The target is the anti-sigma factor antagonist from Anaeromicrobium.

Target sequence: MSLDISYKNAGEEWIVYLSGEIDIYTANKFKETLHELSNQRIKDIKLECTNLTYMDSTGFGVLIGALKKLKAQNKNIIIENPGTNILKLLKITGLDKVFVIK

Starting nanobody, numbered sequentially along the chain: EVQLQASGGGLVQAGGSLRLSCAASGRISGTAVSAWFRQAPGKEREFVTAISEDGRRTSYTDSVKGRFTISRDNAKNTVYLEMNSLKPEDTAVYYCATLVVYYDEDGNPVDMDEYWGQGTQVTVSS

Predicted complex (target, then binder):
């Protein structure tokens, strides 16, 4: 559907605000944003998910790819305020042990 | 590469029961989770339930908890959804899916895929 992304440099971390849906139609936008932030500076990326209504495996795949770059520098992806169904998918797939969930 | 076939839908009266099956063909090299989603007319697809590859962990959306049971038979490569105490609100096309996380030799995730079956219609009359 649609995805709006904004972000800010919060010193020790990037804060990325996600609104809408992450799927095959929006995943490239999401991927390009995370790639650009890491090209500027490798640091923790905090995803603010209060307004994120949907994410499928395309979106999780983008996050897994981005995490590889961050882990080389001992940095993490933090998923903040995931919706109930997103959280259930993270837990049943084991990805809740890969990402920091807040 | 992985193909899923869902079956077992039908028309049933409220309070009734149905058992859906999802047979998989092909082999998965990653860690796989089997799931059921549903889509009612005019609504977005929603998560219903999931089961881990070894069958030890399950998850249910709140509205079906206590009424639906997911199980798997790894010898038949088939996942089942037993639906009891059905309500008209459960009317939807039910889709089975396999969610696969791929890991490298060090145990780090490197990718994730979804494989979807064609849906099977469940209609619950009042």
């Amino acid at each position: 559907m649609s995805l709006d992304i904004s972000y800010k440099n919060a010193g020790e971390e990037w804060i990325v605000y996600l609104s809408g849906e992450i799927d095959i139609y929006t995943a490239n936008k999401f991927k390009e944003t995370l790639h650009e932030l890491s090209n500027q500076r490798i640091k923790d990326i905090k995803l603010e998910c209060t307004n994120l209504t949907y994410m499928d495996s395309t979106g999780f795949g983008v996050l897994i790819g981005a995490l590889k770059k961050l882990k080389a520098q001992n940095k993490n992806i933090i998923i903040e305020n995931p919706g109930t169904n997103i959280l259930k998918l993270l837990k049943i797939t084991g990805l809740d042990k890969v990402f920091v969930i807040k | 590469e992985v193909q899923l076939q869902a079956s077992g839908g039908g028309l049933v009266q409220a309070g009734g029961s149905l058992r859906l099956s999802c047979a998989a063909s092909g082999r998965i090299s990653g860690t796989a989770v089997s799931a059921w989603f549903r889509q009612a007319p005019g609504k977005e697809r929603e998560f219903v339930t999931a089961i881990s590859e070894d069958g030890r962990r399950t998850s249910y959306t709140d509205s079906v908890k206590g009424r639906f049971t997911i199980s798997r038979d790894n010898a038949k490569n088939t996942v089942y959804l037993e639906m009891n105490s059905l309500k008209p609100e459960d009317t939807a096309v039910y889709y089975c899916a396999t969610l696969v996380v791929y890991y490298d030799e060090d145990g780090n995730p490197v990718d994730m895929d979804e494989y979807w079956g064609q849906g099977t219609q469940v209609t619950v009359s009042s």

All structures and binding outcomes here are computed predictions, with none measured in an assay.

## Met112 to Ala

The Met112 to Ala variant's predicted grip on the target is looser than that of the starting nanobody, which serves as the template until a variant improves on it. Met112, in the binder's CDR3 loop, rests against target Ser57 and Phe60. The variant cannot be placed reliably on the target, perhaps because alanine is too short to replace that packing in this version of the loop.

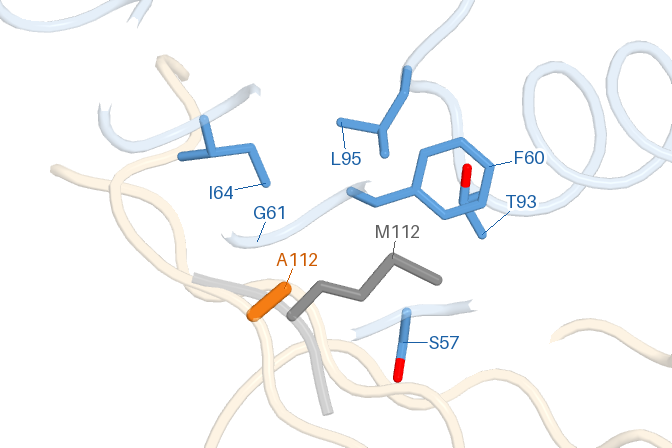
Met112 to Ala near target Ser57 and Phe60, with the old side chain gray, the new one orange and target residues blue. The close-ups each come from a single predicted structure, whose polar contacts are dashed; the text counts only contacts that most of the models share.

## Val33 to Met, Ser59 to Lys, Tyr103 to His

The predicted binding outcome for Val33 to Met, Ser59 to Lys and Tyr103 to His, compared with the template, is a large loss. Val33 in CDR1 sits against target Ile92 and Thr93, while Ser59 in CDR2 and Tyr103 in CDR3 graze target Lys88 and Thr93, respectively. No dependable complex emerges. Crowding by methionine and repulsion between lysines are both plausible, but cannot be separated.

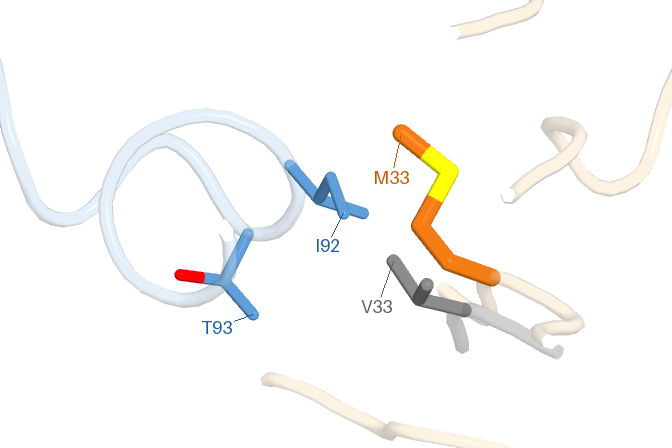
Val33 to Met beside target Ile92 and Thr93.

## Val101 to Ile

One mutation is made in CDR3: Val101 to Ile. The computed outcome for binding is essentially no change. Valine contacts target Leu95, and the slightly longer isoleucine also reaches target Thr93. Either branched hydrophobic side chain appears adequate, and the template keeps valine.

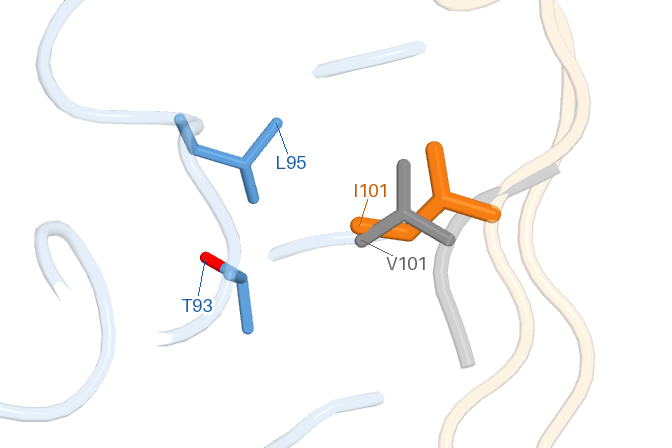
Val101 to Ile beside target Thr93 and Leu95.

## Ser59 to Tyr

Modelled binding strength for the Ser59 to Tyr variant is higher than for the template. Serine only brushes target Lys88, whereas tyrosine lies against target Ile92, plausibly covering hydrophobic surface with its ring. Elsewhere, binder Leu99 gains contact with target Thr93, although binder Phe47 parts from target Asn85 and Leu89, and binder Asp62 loses its salt bridge to target Lys88. Tyr59 enters the template.

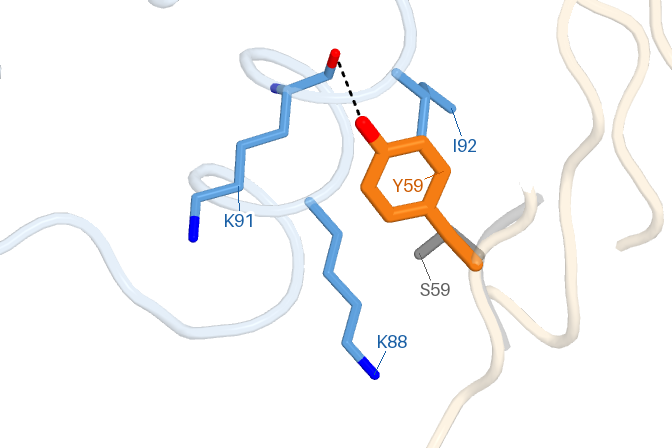
Ser59 to Tyr among target Lys88, Lys91 and Ile92.

## Met112 to Ala with Tyr59 present

The Met112 to Ala variant of the new template is expected to bind far more weakly. Methionine's packing against target Ser57 and Phe60 is again removed, and no reliable arrangement results. Tyr59 evidently does not compensate.

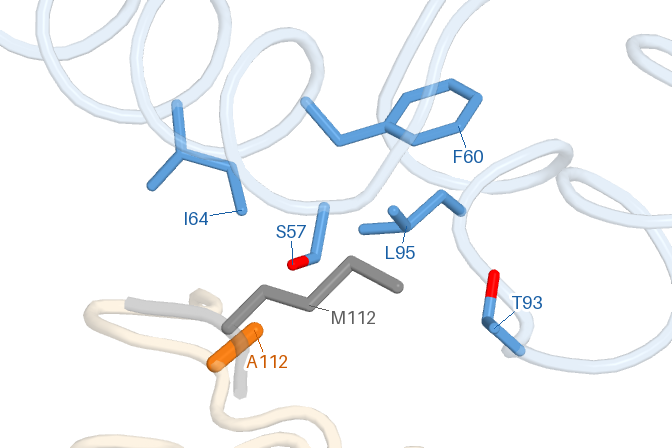
Met112 to Ala, laid onto the earlier design's pose, near target Ser57 and Phe60.

## Met112 to Ile

The Met112 to Ile variant's predicted grip is about as tight as before. Isoleucine preserves the contacts with target Ser57 and Phe60 and adds Ile64. Its similar hydrophobic bulk seems to stand in for methionine, but the added contact brings no clear benefit, and Met112 stays.

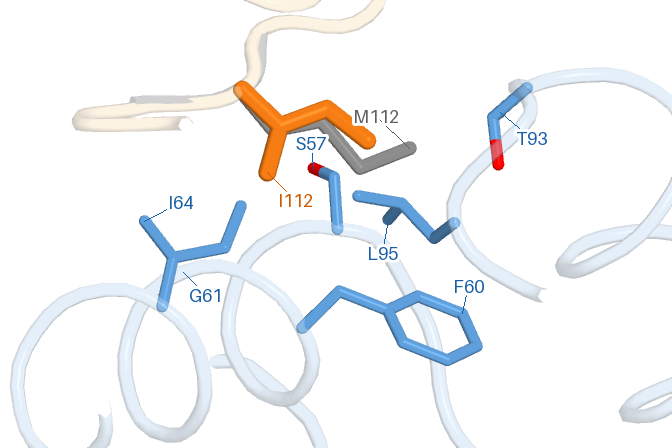
Met112 to Ile near target Ser57, Phe60 and Ile64.

## Pro109 to Tyr, Asp111 to Val, Met112 to Trp

For Pro109 to Tyr, Asp111 to Val and Met112 to Trp, the computed binding outcome is a large loss. In the template's CDR3, Pro109 meets target Ile64 and Val98, Asp111 skims target Ile64, and Met112 covers target Ser57 and Phe60. Two large aromatic rings may overfill this region, although the variant's placement is too uncertain to tell.

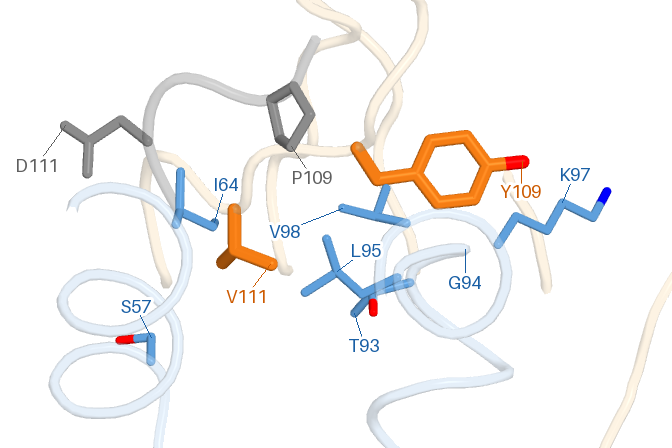
Pro109 to Tyr and Asp111 to Val, laid onto the earlier design's pose, near target Ile64 and Val98.

## Arg57 to Lys, Pro109 to Arg, Glu114 to Gly

Three mutations are made to the binder: Arg57 to Lys, Pro109 to Arg and Glu114 to Gly. Predicted binding declines steeply. In the template, Arg57 of CDR2 lies near the like-charged target Lys97, Pro109 contacts target Ile64 and Val98, and Glu114 of CDR3 hydrogen-bonds to target Ser57. The variant finds no convincing fit, possibly because Arg109 brings charge to a hydrophobic patch while glycine loosens the loop.

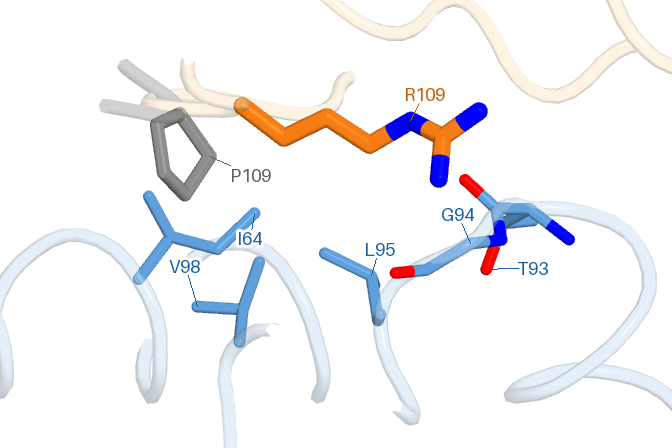
Pro109 to Arg near target Ile64, Leu95 and Val98.

## Tyr59 to Trp, Val101 to Phe, Asp113 to Thr

Modelled binding strength with Tyr59 to Trp, Val101 to Phe and Asp113 to Thr is far lower than for the template. Tyr59 and Val101 lean on target Ile92 and Leu95, respectively, while Asp113 in CDR3 hardly reaches target Ser57. The larger rings may not fit, but without a trustworthy complex no single mutation can be blamed.

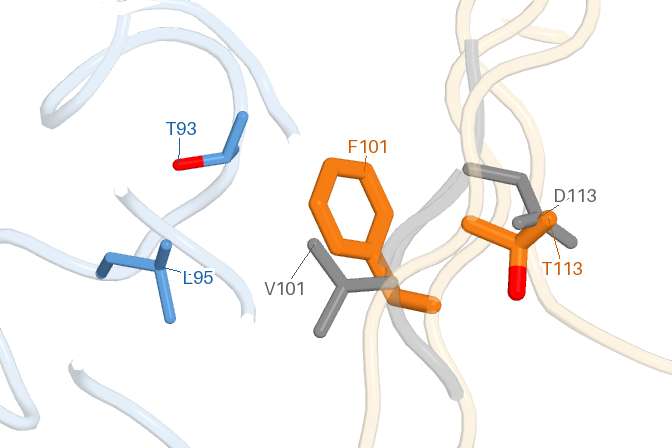
Val101 to Phe and Asp113 to Thr, with target Thr93 and Leu95.

## Tyr59 to Ser, Leu99 to Pro, Met112 to Ala

The variant combining Tyr59 to Ser, Leu99 to Pro and Met112 to Ala is expected to bind more strongly than the template. The mutated residues' contacts do not explain this. Ser59 gives up close packing on target Ile92, and Ala112 retains only target Phe60. In CDR3, Leu99 presses on target Ile92 and Thr93, whereas Pro99 merely grazes target Ser57 and Thr93. However, binder framework residues Phe37, Glu44 and Phe47 gain packing against target Tyr54, Glu21 and Asn85, respectively.

Because position 59 reverts, this design differs from the first Met112 to Ala variant only by Pro99. Proline therefore makes the difference in that background, perhaps by constraining CDR3 so that the binder sits differently. This variant becomes the template.

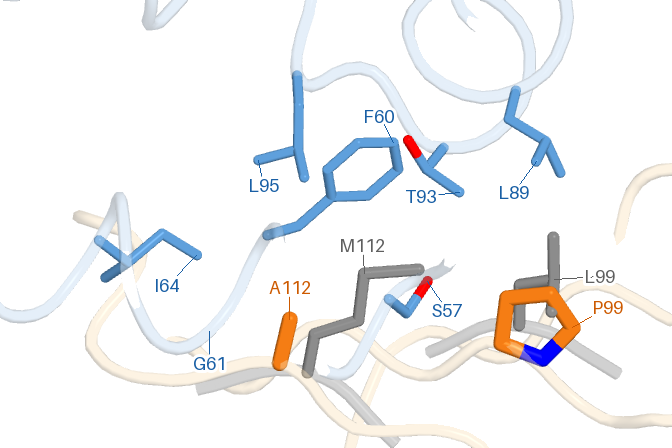
Met112 to Ala and Leu99 to Pro near target Ser57, Phe60, Leu89 and Thr93.

## Glu114 to Gln

The Glu114 to Gln variant's predicted grip is far tighter than before. Glutamate holds a negative charge close to target Asp56. Glutamine, similar in size but neutral, packs against that aspartate and keeps the hydrogen bond to the backbone of target Ser57, so relief of repulsion is the likely cause. Binder Asp113 also gains a hydrogen bond to target Thr58 and binder Pro99 reaches target Leu89, while binder Pro109 leaves target Ile64. Gln114 is carried forward.

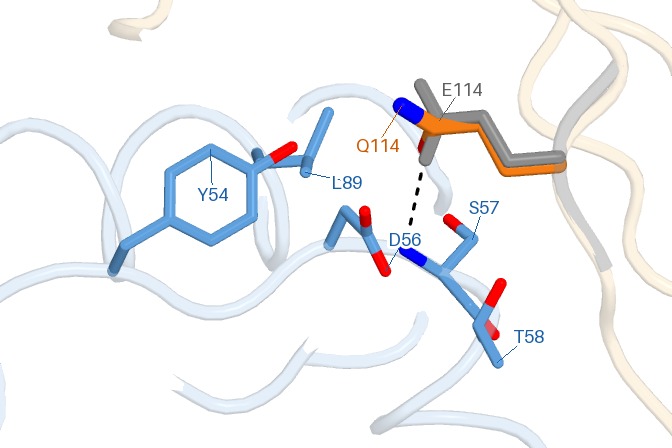
Glu114 to Gln beside target Asp56, Ser57 and Thr58.

## Ser52 to Tyr

Relative to the template, the computed binding outcome for Ser52 to Tyr is a large loss. This CDR2 serine lightly touches target Ile92, and the variant has no well-defined position on the target. There may be too little room here for a ring.

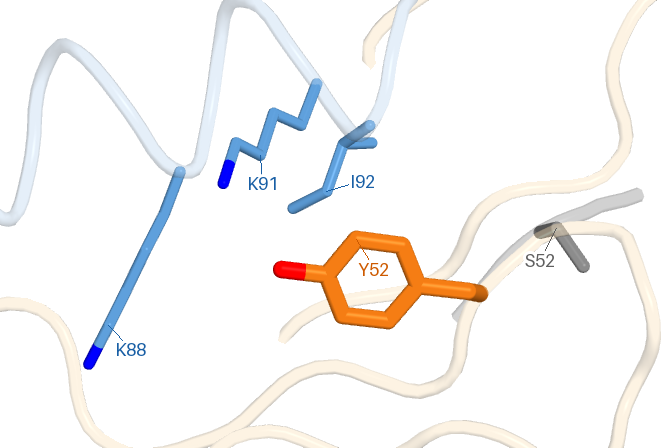
Ser52 to Tyr near target Lys88, Lys91 and Ile92.

## Ile51 to Leu, Arg57 to Lys, Asp113 to Asn

The binder receives Ile51 to Leu, Arg57 to Lys and Asp113 to Asn. The predicted result is a sharp decline in binding. Arg57 hydrogen-bonds to the backbone of target Lys91 and Ile92, whereas lysine, lacking the broad guanidinium group, only brushes Ile92. Asn113 loses the hydrogen bond to target Thr58, Leu51 loses a marginal contact with target Ile92, and binder Pro99 slips from target Leu89. The missing hydrogen bonds probably matter, although their separate contributions are unknown.

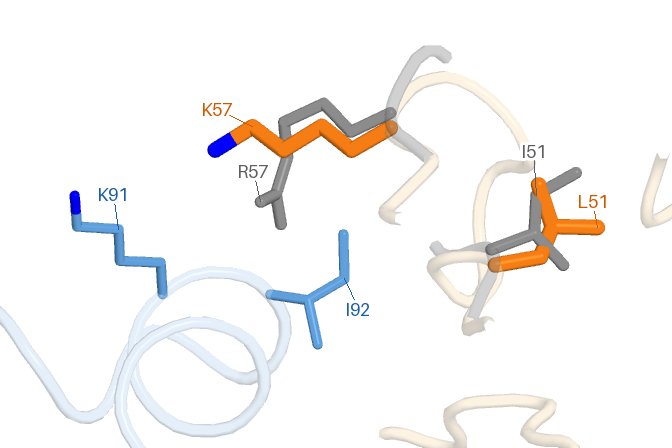
Arg57 to Lys and Ile51 to Leu, with target Lys91 and Ile92.

## Gln114 to Thr

Modelled binding strength for the Gln114 to Thr variant is far below the template's. Threonine scarcely reaches target Asp56, Ser57 and Thr58, and glutamine's hydrogen bond to the Ser57 backbone disappears. Binder Pro99 and Asp113 also lose their hold on target Leu89 and Thr58. Neutrality alone thus seems insufficient without glutamine's reach.

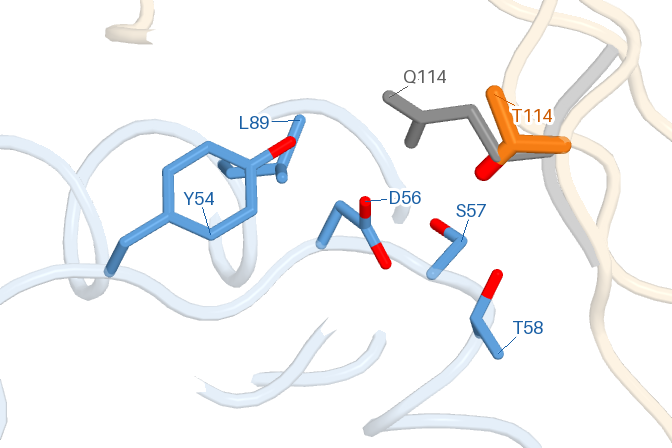
Gln114 to Thr beside target Asp56, Ser57 and Thr58.

## Ala50 to Val, Asp113 to Thr, Gln114 to Tyr

The variant with Ala50 to Val, Asp113 to Thr and Gln114 to Tyr is expected to bind much more weakly than the template. Ala50 in CDR2 sits against target Ile92, while Asp113 and Gln114 hydrogen-bond to target Thr58 and Ser57. No credible complex is obtained, and either added bulk or lost hydrogen bonds could be responsible.

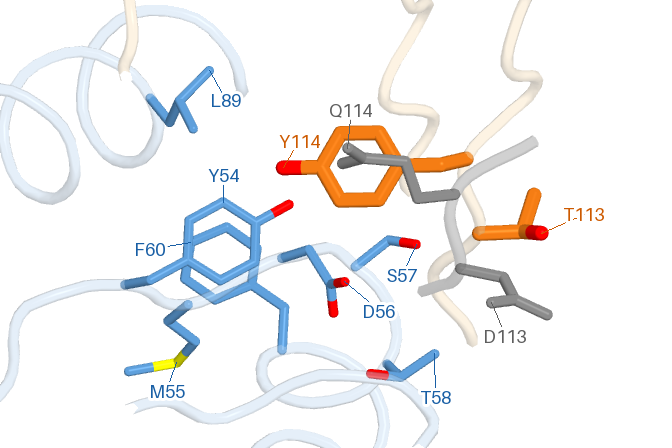
Gln114 to Tyr and Asp113 to Thr near target Asp56, Ser57 and Thr58.

## Ile51 to Phe

The Ile51 to Phe variant's predicted grip is neither clearly tighter nor looser. Both side chains make only glancing contact with target Ile92, suggesting a peripheral role for this CDR2 position. Binder Ser52 gains packing on that isoleucine without evident benefit, and the template keeps Ile51.

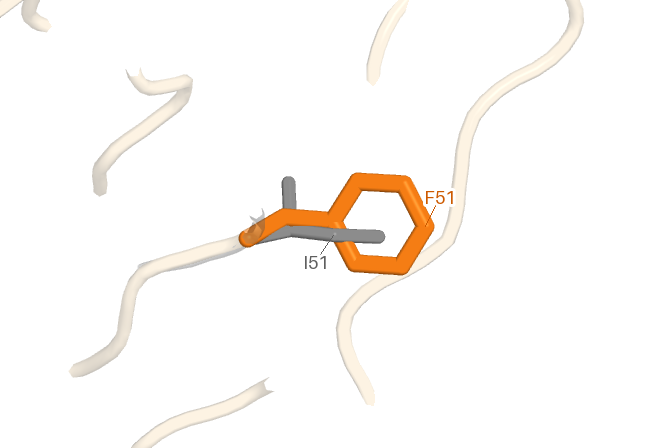
Ile51 to Phe, with no target residue close enough to be drawn.

## What the predictions favor

The best design carries Leu99 to Pro, Met112 to Ala and Glu114 to Gln. Its interface is confidently modelled, and its predicted binding is far stronger than the starting nanobody's.

Final sequence: EVQLQASGGGLVQAGGSLRLSCAASGRISGTAVSAWFRQAPGKEREFVTAISEDGRRTSYTDSVKGRFTISRDNAKNTVYLEMNSLKPEDTAVYYCATPVVYYDEDGNPVDADQYWGQGTQVTVSS

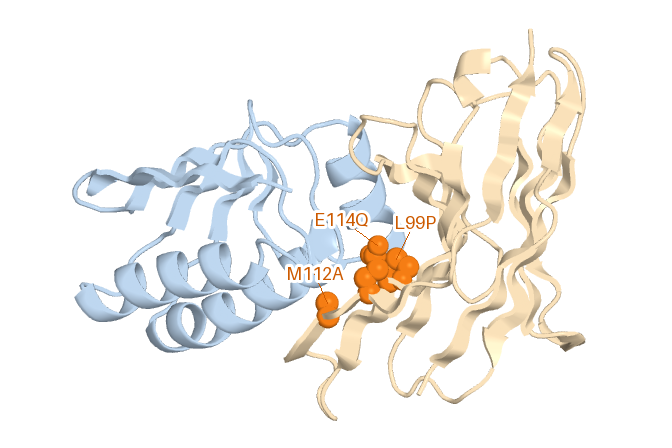
The final complex, with the target pale blue, the binder pale orange and side chains that differ from the start as orange spheres.

The predictions favor a neutral, polar side chain with glutamine's reach at binder position 114, facing target Asp56 and Ser57. They also favor Pro99 against target Leu89, tested only together with Ala112. With Leu99 instead, position 112 prefers methionine or isoleucine against target Phe60. Valine or isoleucine suits position 101, against target Leu95.

Other contacts appear worth preserving, although they are altered only in combination: compact Val33 and Ala50 on target Ile92, Pro109 on target Val98, Arg57 bonding to the backbone of target Lys91 and Ile92, and Asp113 bonding to target Thr58. The framework adds aromatic packing through Phe37 and Phe47, and a salt bridge from Asp62 to target Lys88.

The predictions disfavor a negative or short side chain at position 114 and tyrosine at position 52. Every variant that adds an aromatic ring at CDR3 positions 101, 109, 112 or 114 also fares poorly, though always alongside other mutations.